A methionine just beyond a pair of closely spaced cysteines is the landmark of this site, which otherwise consists mostly of helices with hydrophobic side chains flanked by charged ones. The target is a NIF system FeS cluster assembly NifU C-terminal domain-containing protein from the Patescibacteria group, possibly a single domain of it, and the binder is an antibody Fv. All structures and effects on binding described here are inferred by computation, and none has been observed.

Target sequence: MIEQIEKILNEVRPGIQADGGDVRLKSVKDGVVTLKINGACAGCPMARLTLDDGVGKMIKDKIEEVYSVICE

Starting heavy and light chains: VH: EVQLQQSGPELEKPGASVKISCMASGYTSPYSAVNWVKQSNGKSLEWIGNIFPYSEATRYNQKFKDKATLTVDKSSSTAYMQLKSLTSEDSAVYYCARNGPFSLFSHAFHYWGQGTSVTVSS VL: DIVMTQSPATLSVTPGDRVSLSCRASQSIGNSLHWYQQKSHESPRLLIKYSSPVGIPSRFSGSGSGSDFTLSINSVEPEDVGVYYCQNAYSPPLTFGSGTKLEIK

Predicted complex (target, then binder):
């Protein structure tokens, strides 16, 4: 499970890191994946929706046991 | 360098539908959205919605959810917007737009298509 | 929806003037605001992402947070003619101001 999540994160990480952003897997517990995302917009509602519709949906689609992806 | 190329101008009758394309060349992140923006009277800008090419997830401005349909063809790196039941109020320039390569979350549109003019005759 | 109110609607200036364009949000949006320039017959161009310039002349700067934002041009040049838009990027729907037209006398 963690290896599958990290593979997905590695696909997005270059696009985040170029100007000092990053994404990390913080935890996986009870079907909830917690990500830590650094960058200018990390805490705004639009960032949450972008996470949900983008990388979050892909994680949930590829990993059956994951039902929620949240950003800290 | 990323370029967004849109399909050409459209002249349509009321009640018709139109499908506008937006093709990306160069590298674009599959996890950043393609956004669609309406510009009326050469001034007013309105966000229609966006689509994430990889997940195909869509999000619409409620104002446009019964007017616009966003799709993508992953194999050709092309996004589409279909406008249905056209009226004269749909006459506008429509843009596709995307984030720059270094931001997933900003929704600061660094890349813009050239715009597609839609004219609905009366 | 978050309403973005720009003022003035039109700003007529002489080259070399220092100018400020105002953008007010109907609620706090933190620093999630971007600025665009649109010249006649062109697509919009991103100028300021958050408060930071995006590869643009140093005479442009952005300031503000919360609900009151300012785009400043410290010495206007003739090529700056165009319409300037602010954009809410805090929450959907993404919304734009009605624009400030900058013109040279």

Numbering runs sequentially along each chain. At the outset, the landmark, target M46, lies against heavy H107 and light Y90, P92 and L94. Heavy F105 meets target I37, A47, T50 and L51, while heavy Y31 and Y54 touch target M58. Each step alters the parent sequence, meaning the best design so far, and is compared with it.

The first step combines heavy F102Y with light N31S, and the result is level with the parent sequence by the score. In CDR-H3, phenylalanine only grazes target G15, A18 and D19, whereas tyrosine rests on target P14 and makes a backbone hydrogen bond with G15. The light serine gives up a faint contact with target A40. Neither change is kept.

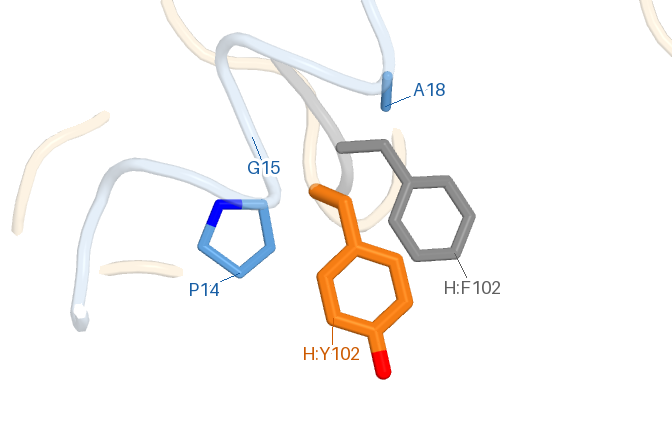
Heavy F102Y near target P14, G15 and A18, with the old binder laid onto the new pose, the old side chain gray, the new one orange and target residues blue. In every panel, a dashed line is a polar contact in that particular model; the description keeps to bonds found in a majority of the models.

Heavy Y31F with heavy Y54P also scores about evenly. Removing the hydroxyl in CDR-H1 ends a hydrogen bond to target E11, but the ring stays against E11, V12 and M58. The CDR-H2 proline hardly reaches target M58, which tyrosine covered. The parent sequence stands.

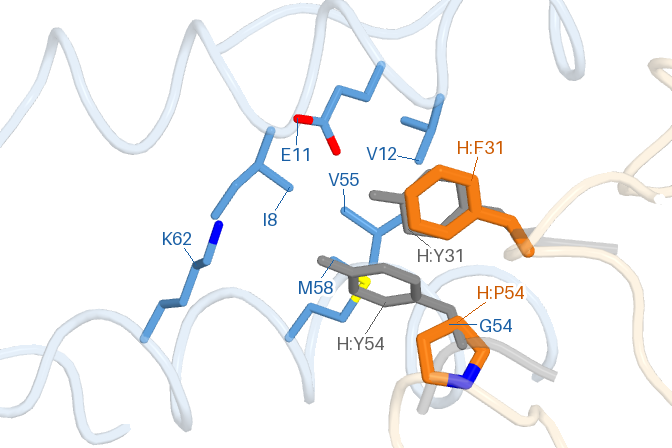
Heavy Y31F and Y54P beside target E11, V12, V55 and M58.

Pairing heavy S55P with light Y90D makes no appreciable difference, and both are dropped. Proline trades serine's hydrogen bond to the target D53 backbone for wider packing along K57, M58 and D61. The CDR-L3 aspartate loses the ring's contacts with target C44 and P45 but retains the backbone hydrogen bond to M46, which needs no particular side chain.

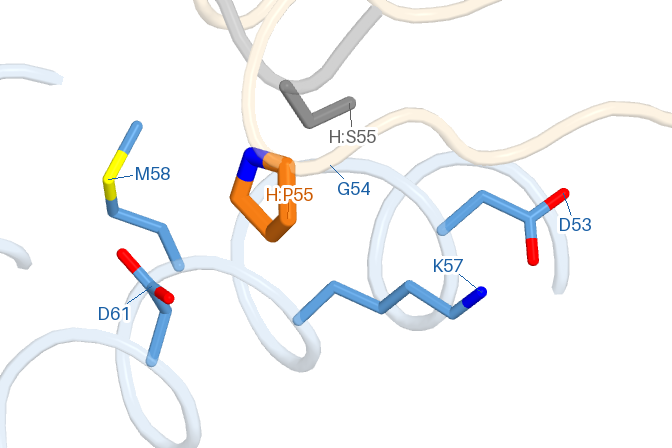
Heavy S55P with target D53, K57, M58 and D61.

Heavy Y31F next appears with light G30R, and this design is superior by the score. Phenylalanine again forgoes the hydrogen bond to target E11, now spreading over E11, V12, G54, V55 and M58, a largely nonpolar surface suited to a bare ring. In CDR-L1, where glycine had no lasting contact, arginine hydrogen-bonds to the backbone of target A40. The earlier tie involving heavy Y31F hints that arginine matters, but neither change is isolated. Both enter the parent sequence.

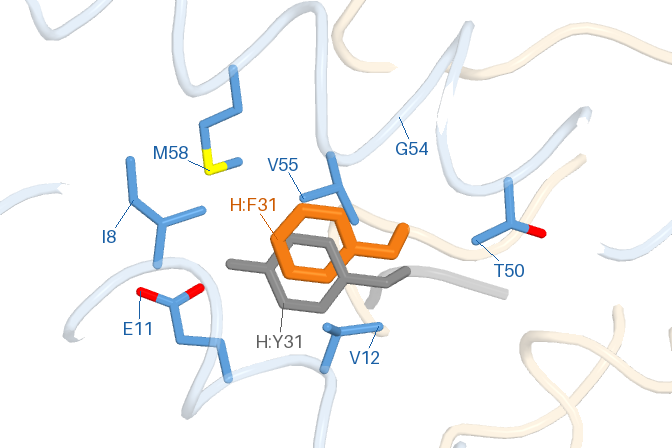
Heavy Y31F among target E11, V12, G54, V55 and M58.

With heavy A57V and heavy F102M, the score is again superior. Valine keeps alanine's contact with target D53 and extends to K57. Methionine adds target G15 to the P14 and A18 contacts of phenylalanine, perhaps because a flexible chain follows the helix more closely. Nearby, the heavy L104 backbone gains a hydrogen bond to target D19. The pair is carried forward and shares the credit.

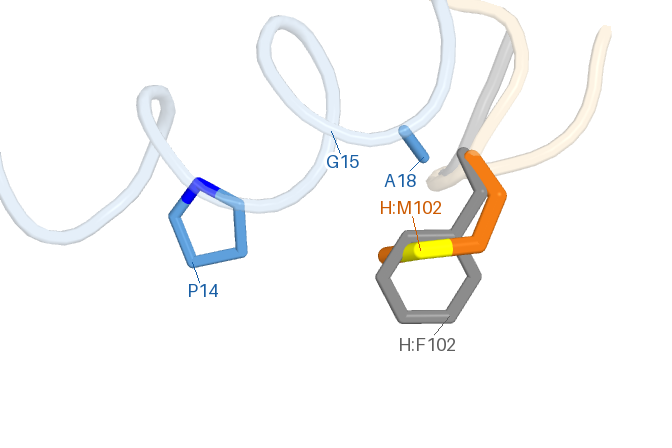
Heavy F102M beside target P14, G15 and A18.

Heavy Y54W together with heavy F105P is far inferior by the score. Tryptophan touches target M58 and K62 but loses tyrosine's hydrogen bond to D61. Proline no longer reaches target G21, I37 or L51 and, lacking an amide hydrogen, cannot donate a backbone hydrogen bond to D19. The damage in CDR-H3 is the likelier cause, though the two changes are not separated. Both are discarded.

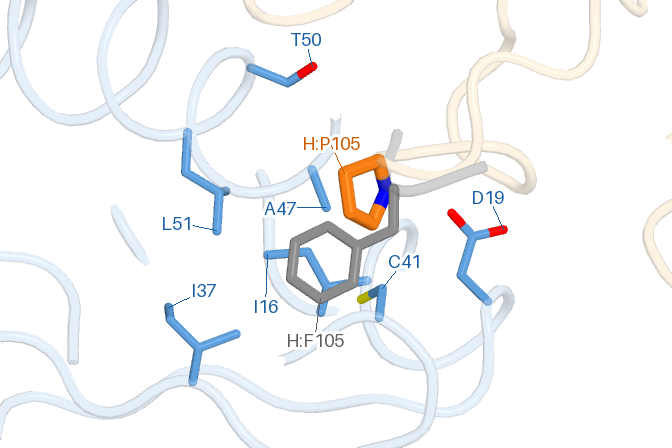
Heavy F105P with target I16, D19, I37, C41, A47 and L51.

For heavy Y54F plus light K49R, the outcome is a tie. Phenylalanine lies on target M58 and K62 without the hydrogen bond to D61, suggesting that this bond is dispensable. In the light framework, arginine preserves lysine's salt bridge to target D19. The parent sequence is unchanged.

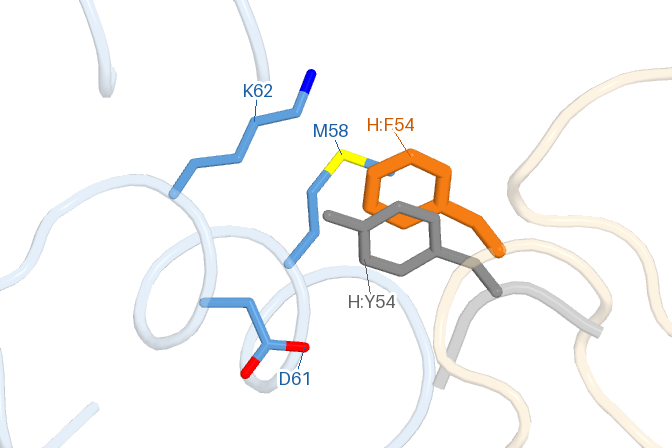
Heavy Y54F near target M58, D61 and K62.

Making heavy F31Y and light R30M gives a far inferior score, and neither is retained. Tyrosine recovers its hydrogen bond to target E11 but leaves G54. Methionine cannot donate arginine's hydrogen bond and only brushes target A40. Since the two rings scored alike in the second step, the loss of arginine is the more plausible explanation, though both changes may contribute.

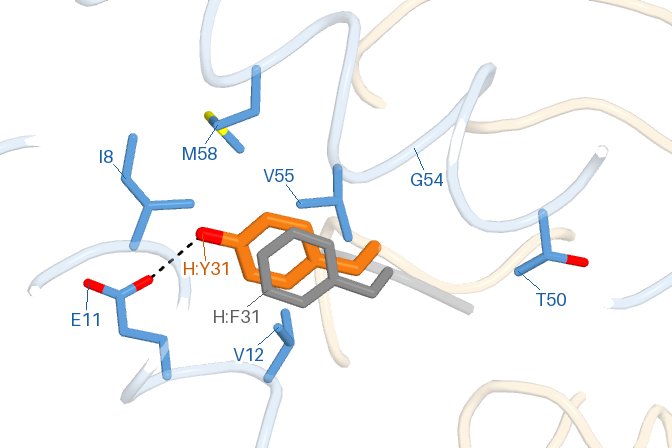
Heavy F31Y among target I8, E11, V12, V55 and M58.

On its own, heavy G100S is superior by the score. Neither glycine nor serine holds a contact with the target, so direct interaction does not explain this. Elsewhere, heavy L104 gains a backbone hydrogen bond with target G15, and heavy Y54 reaches K62. Serine may help by restricting the flexibility of CDR-H3, and it joins the parent sequence.

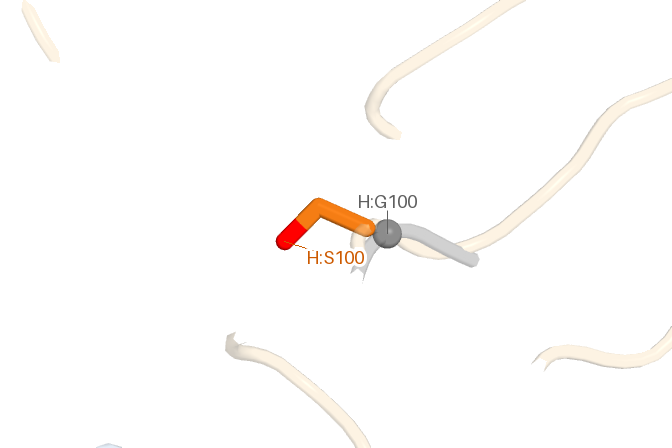
Heavy G100S, with no target residue close enough to be drawn.

The neighboring change, heavy P101Q, proves far inferior and is rejected. Proline scarcely touches target G15 and glutamine has no stable contact, too small a difference to account for the result. Proline's ring constrains the backbone, so the loop may depend on it for its shape.

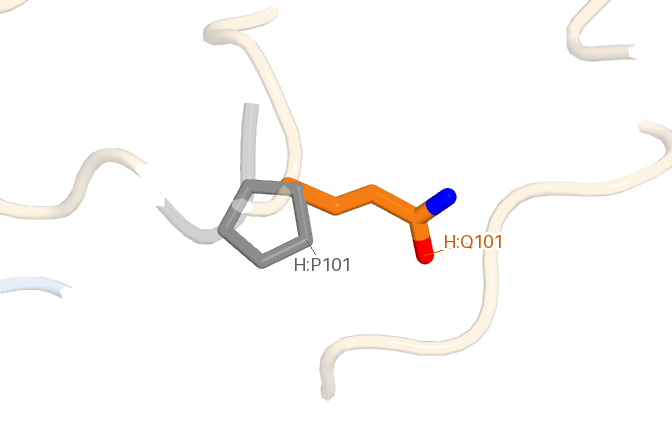
Heavy P101Q, with no target residue near enough to be shown.

When heavy F31L accompanies heavy F105Y, the design is far inferior by the score. Leucine loses target E11 and V55. Tyrosine retains the backbone hydrogen bond to target D19 and adds T50, but loses G21 and I37, possibly because its hydroxyl fits poorly in this hydrophobic recess. The parent sequence keeps both phenylalanines.

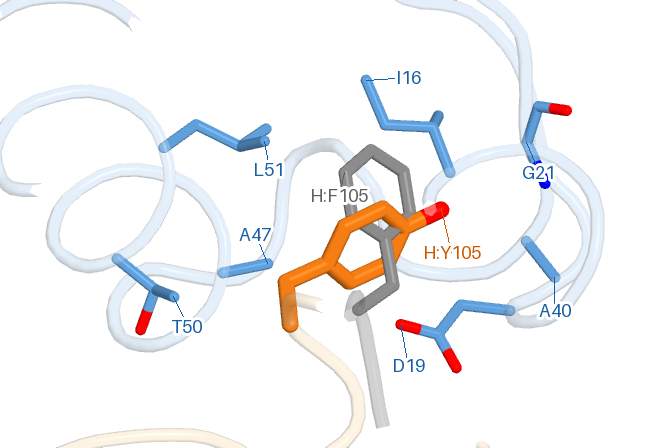
Heavy F105Y with target I16, D19, A47, T50 and L51.

Heavy Y54L alone scores as inferior and is set aside. Tyrosine spans target M58, D61 and K62, whereas leucine touches only M58. Given the tie with phenylalanine, the ring's reach probably counts for more than its hydroxyl. That reading is specific to this setting, since proline was tolerated earlier, when tyrosine packed against M58 alone.

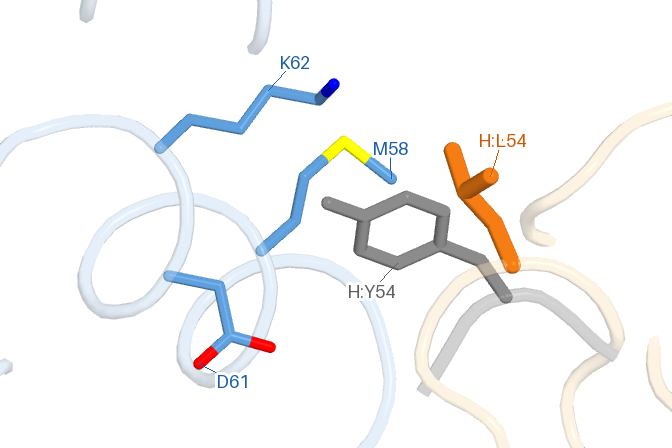
Heavy Y54L beside target M58, D61 and K62.

After heavy H107G, the score is inferior. Histidine presses against target M46 and hydrogen-bonds to both its backbone and T50, and glycine does none of this. The imidazole seems well matched to a spot that calls for packing and polar bonding together. Histidine stays.

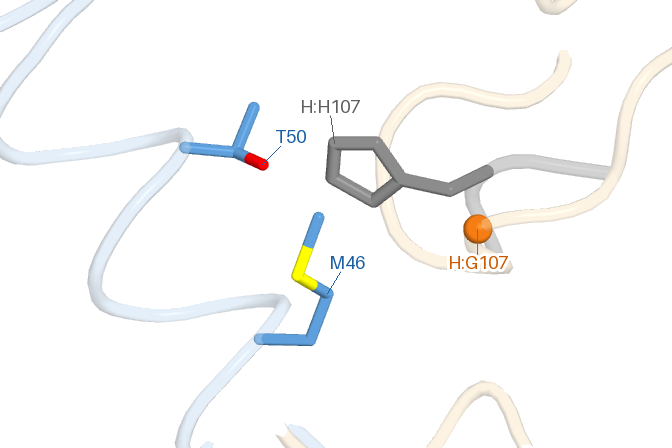
Heavy H107G with target M46 and T50.

Heavy S106Q combined with light S91W is likewise inferior by the score. Glutamine keeps the loop's backbone bond to target D19, but its side chain bonds to that residue's backbone, where serine engaged the side chain. Tryptophan touches only target P45, as serine did. Light R30 loses its bond to target A40, and light Y50 leaves D19. Added bulk may disturb these neighbors, and neither change is adopted.

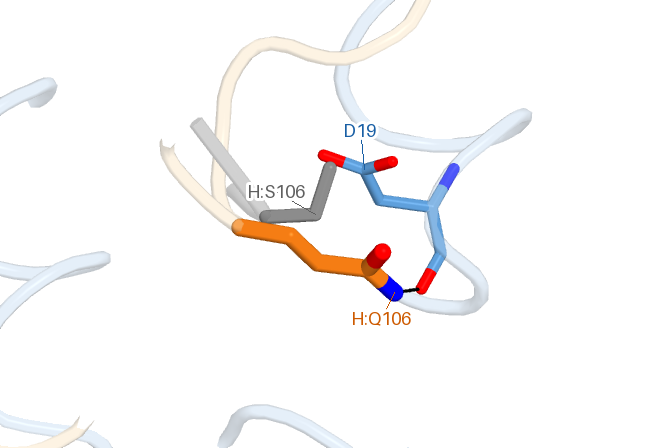
Heavy S106Q next to target D19.

Taken singly, heavy F31L yields an inferior design and is not kept. Leucine holds target V12, G54, V55 and M58 but falls short of E11, which both aromatic residues reach. The drop is smaller than when heavy F105Y was present, implying that the tyrosine carried a cost of its own.

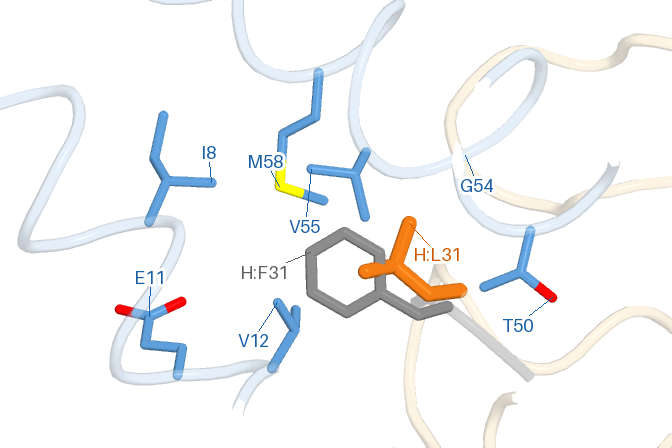
Heavy F31L among target E11, V12, G54, V55 and M58.

Heavy L104R with heavy F105H comes out far inferior by the score. The original leucine lies on target V12 and G15, the phenylalanine sits among I16, I37, A47 and L51, and both bond to D19 through their backbones. Neither replacement maintains any contact, and the binder shifts on the target. Polar side chains are probably too costly to bury here, and both changes are rejected.

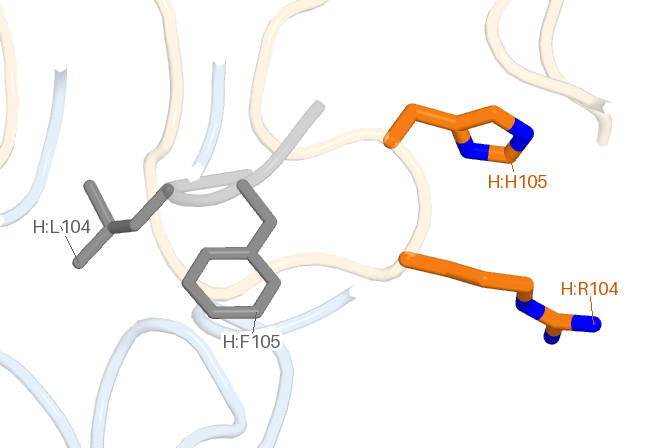
Heavy L104R and F105H, with the old binder laid onto the new pose and no target residue close enough to be drawn.

The best design overall carries heavy Y31F, A57V, G100S and F102M with light G30R. It is far superior to the start by the score, and its interface is predicted with confidence.

Final heavy and light chains: VH: EVQLQQSGPELEKPGASVKISCMASGYTSPFSAVNWVKQSNGKSLEWIGNIFPYSEVTRYNQKFKDKATLTVDKSSSTAYMQLKSLTSEDSAVYYCARNSPMSLFSHAFHYWGQGTSVTVSS VL: DIVMTQSPATLSVTPGDRVSLSCRASQSIRNSLHWYQQKSHESPRLLIKYSSPVGIPSRFSGSGSGSDFTLSINSVEPEDVGVYYCQNAYSPPLTFGSGTKLEIK

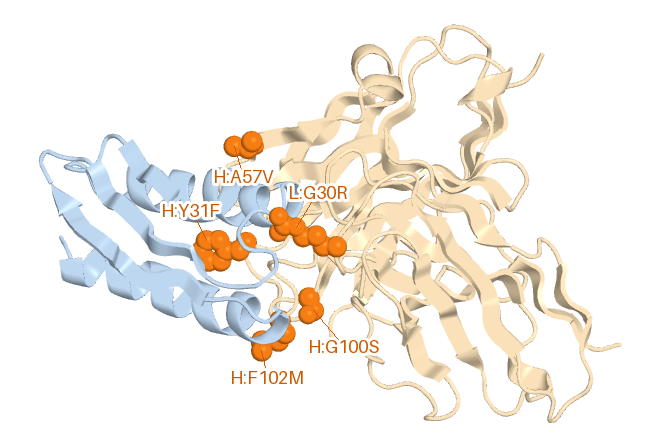
The whole final complex, with the target pale blue, the binder pale orange and the side chains that differ from the start as orange spheres.

The predictions favor a hydrophobic CDR-H3 tip, with leucine at heavy 104 and phenylalanine at heavy 105, held in shape apparently by serine at 100 and proline at 101. Around it, target D19 is met by the loop's backbone, a small serine at heavy 106 and a positive charge at light 49. Target M46 and T50 suit histidine at heavy 107, while CDR-L3 adds packing and a backbone bond to M46. The surface around target M58 favors aromatic rings at heavy 31 and 54, whose hydroxyls appear optional. Arginine at light 30, valine at heavy 57 and methionine at heavy 102 are favored too, though each was introduced only as part of a pair.

For predicted binding, the things to avoid are polar residues or proline at the hydrophobic tip, leucine in place of the rings at heavy 31 and 54, and removal of the histidine side chain. Enlarging heavy 106 and light 91 together is also disfavored, as is putting glutamine in place of the proline at heavy 101, even though that position hardly meets the target.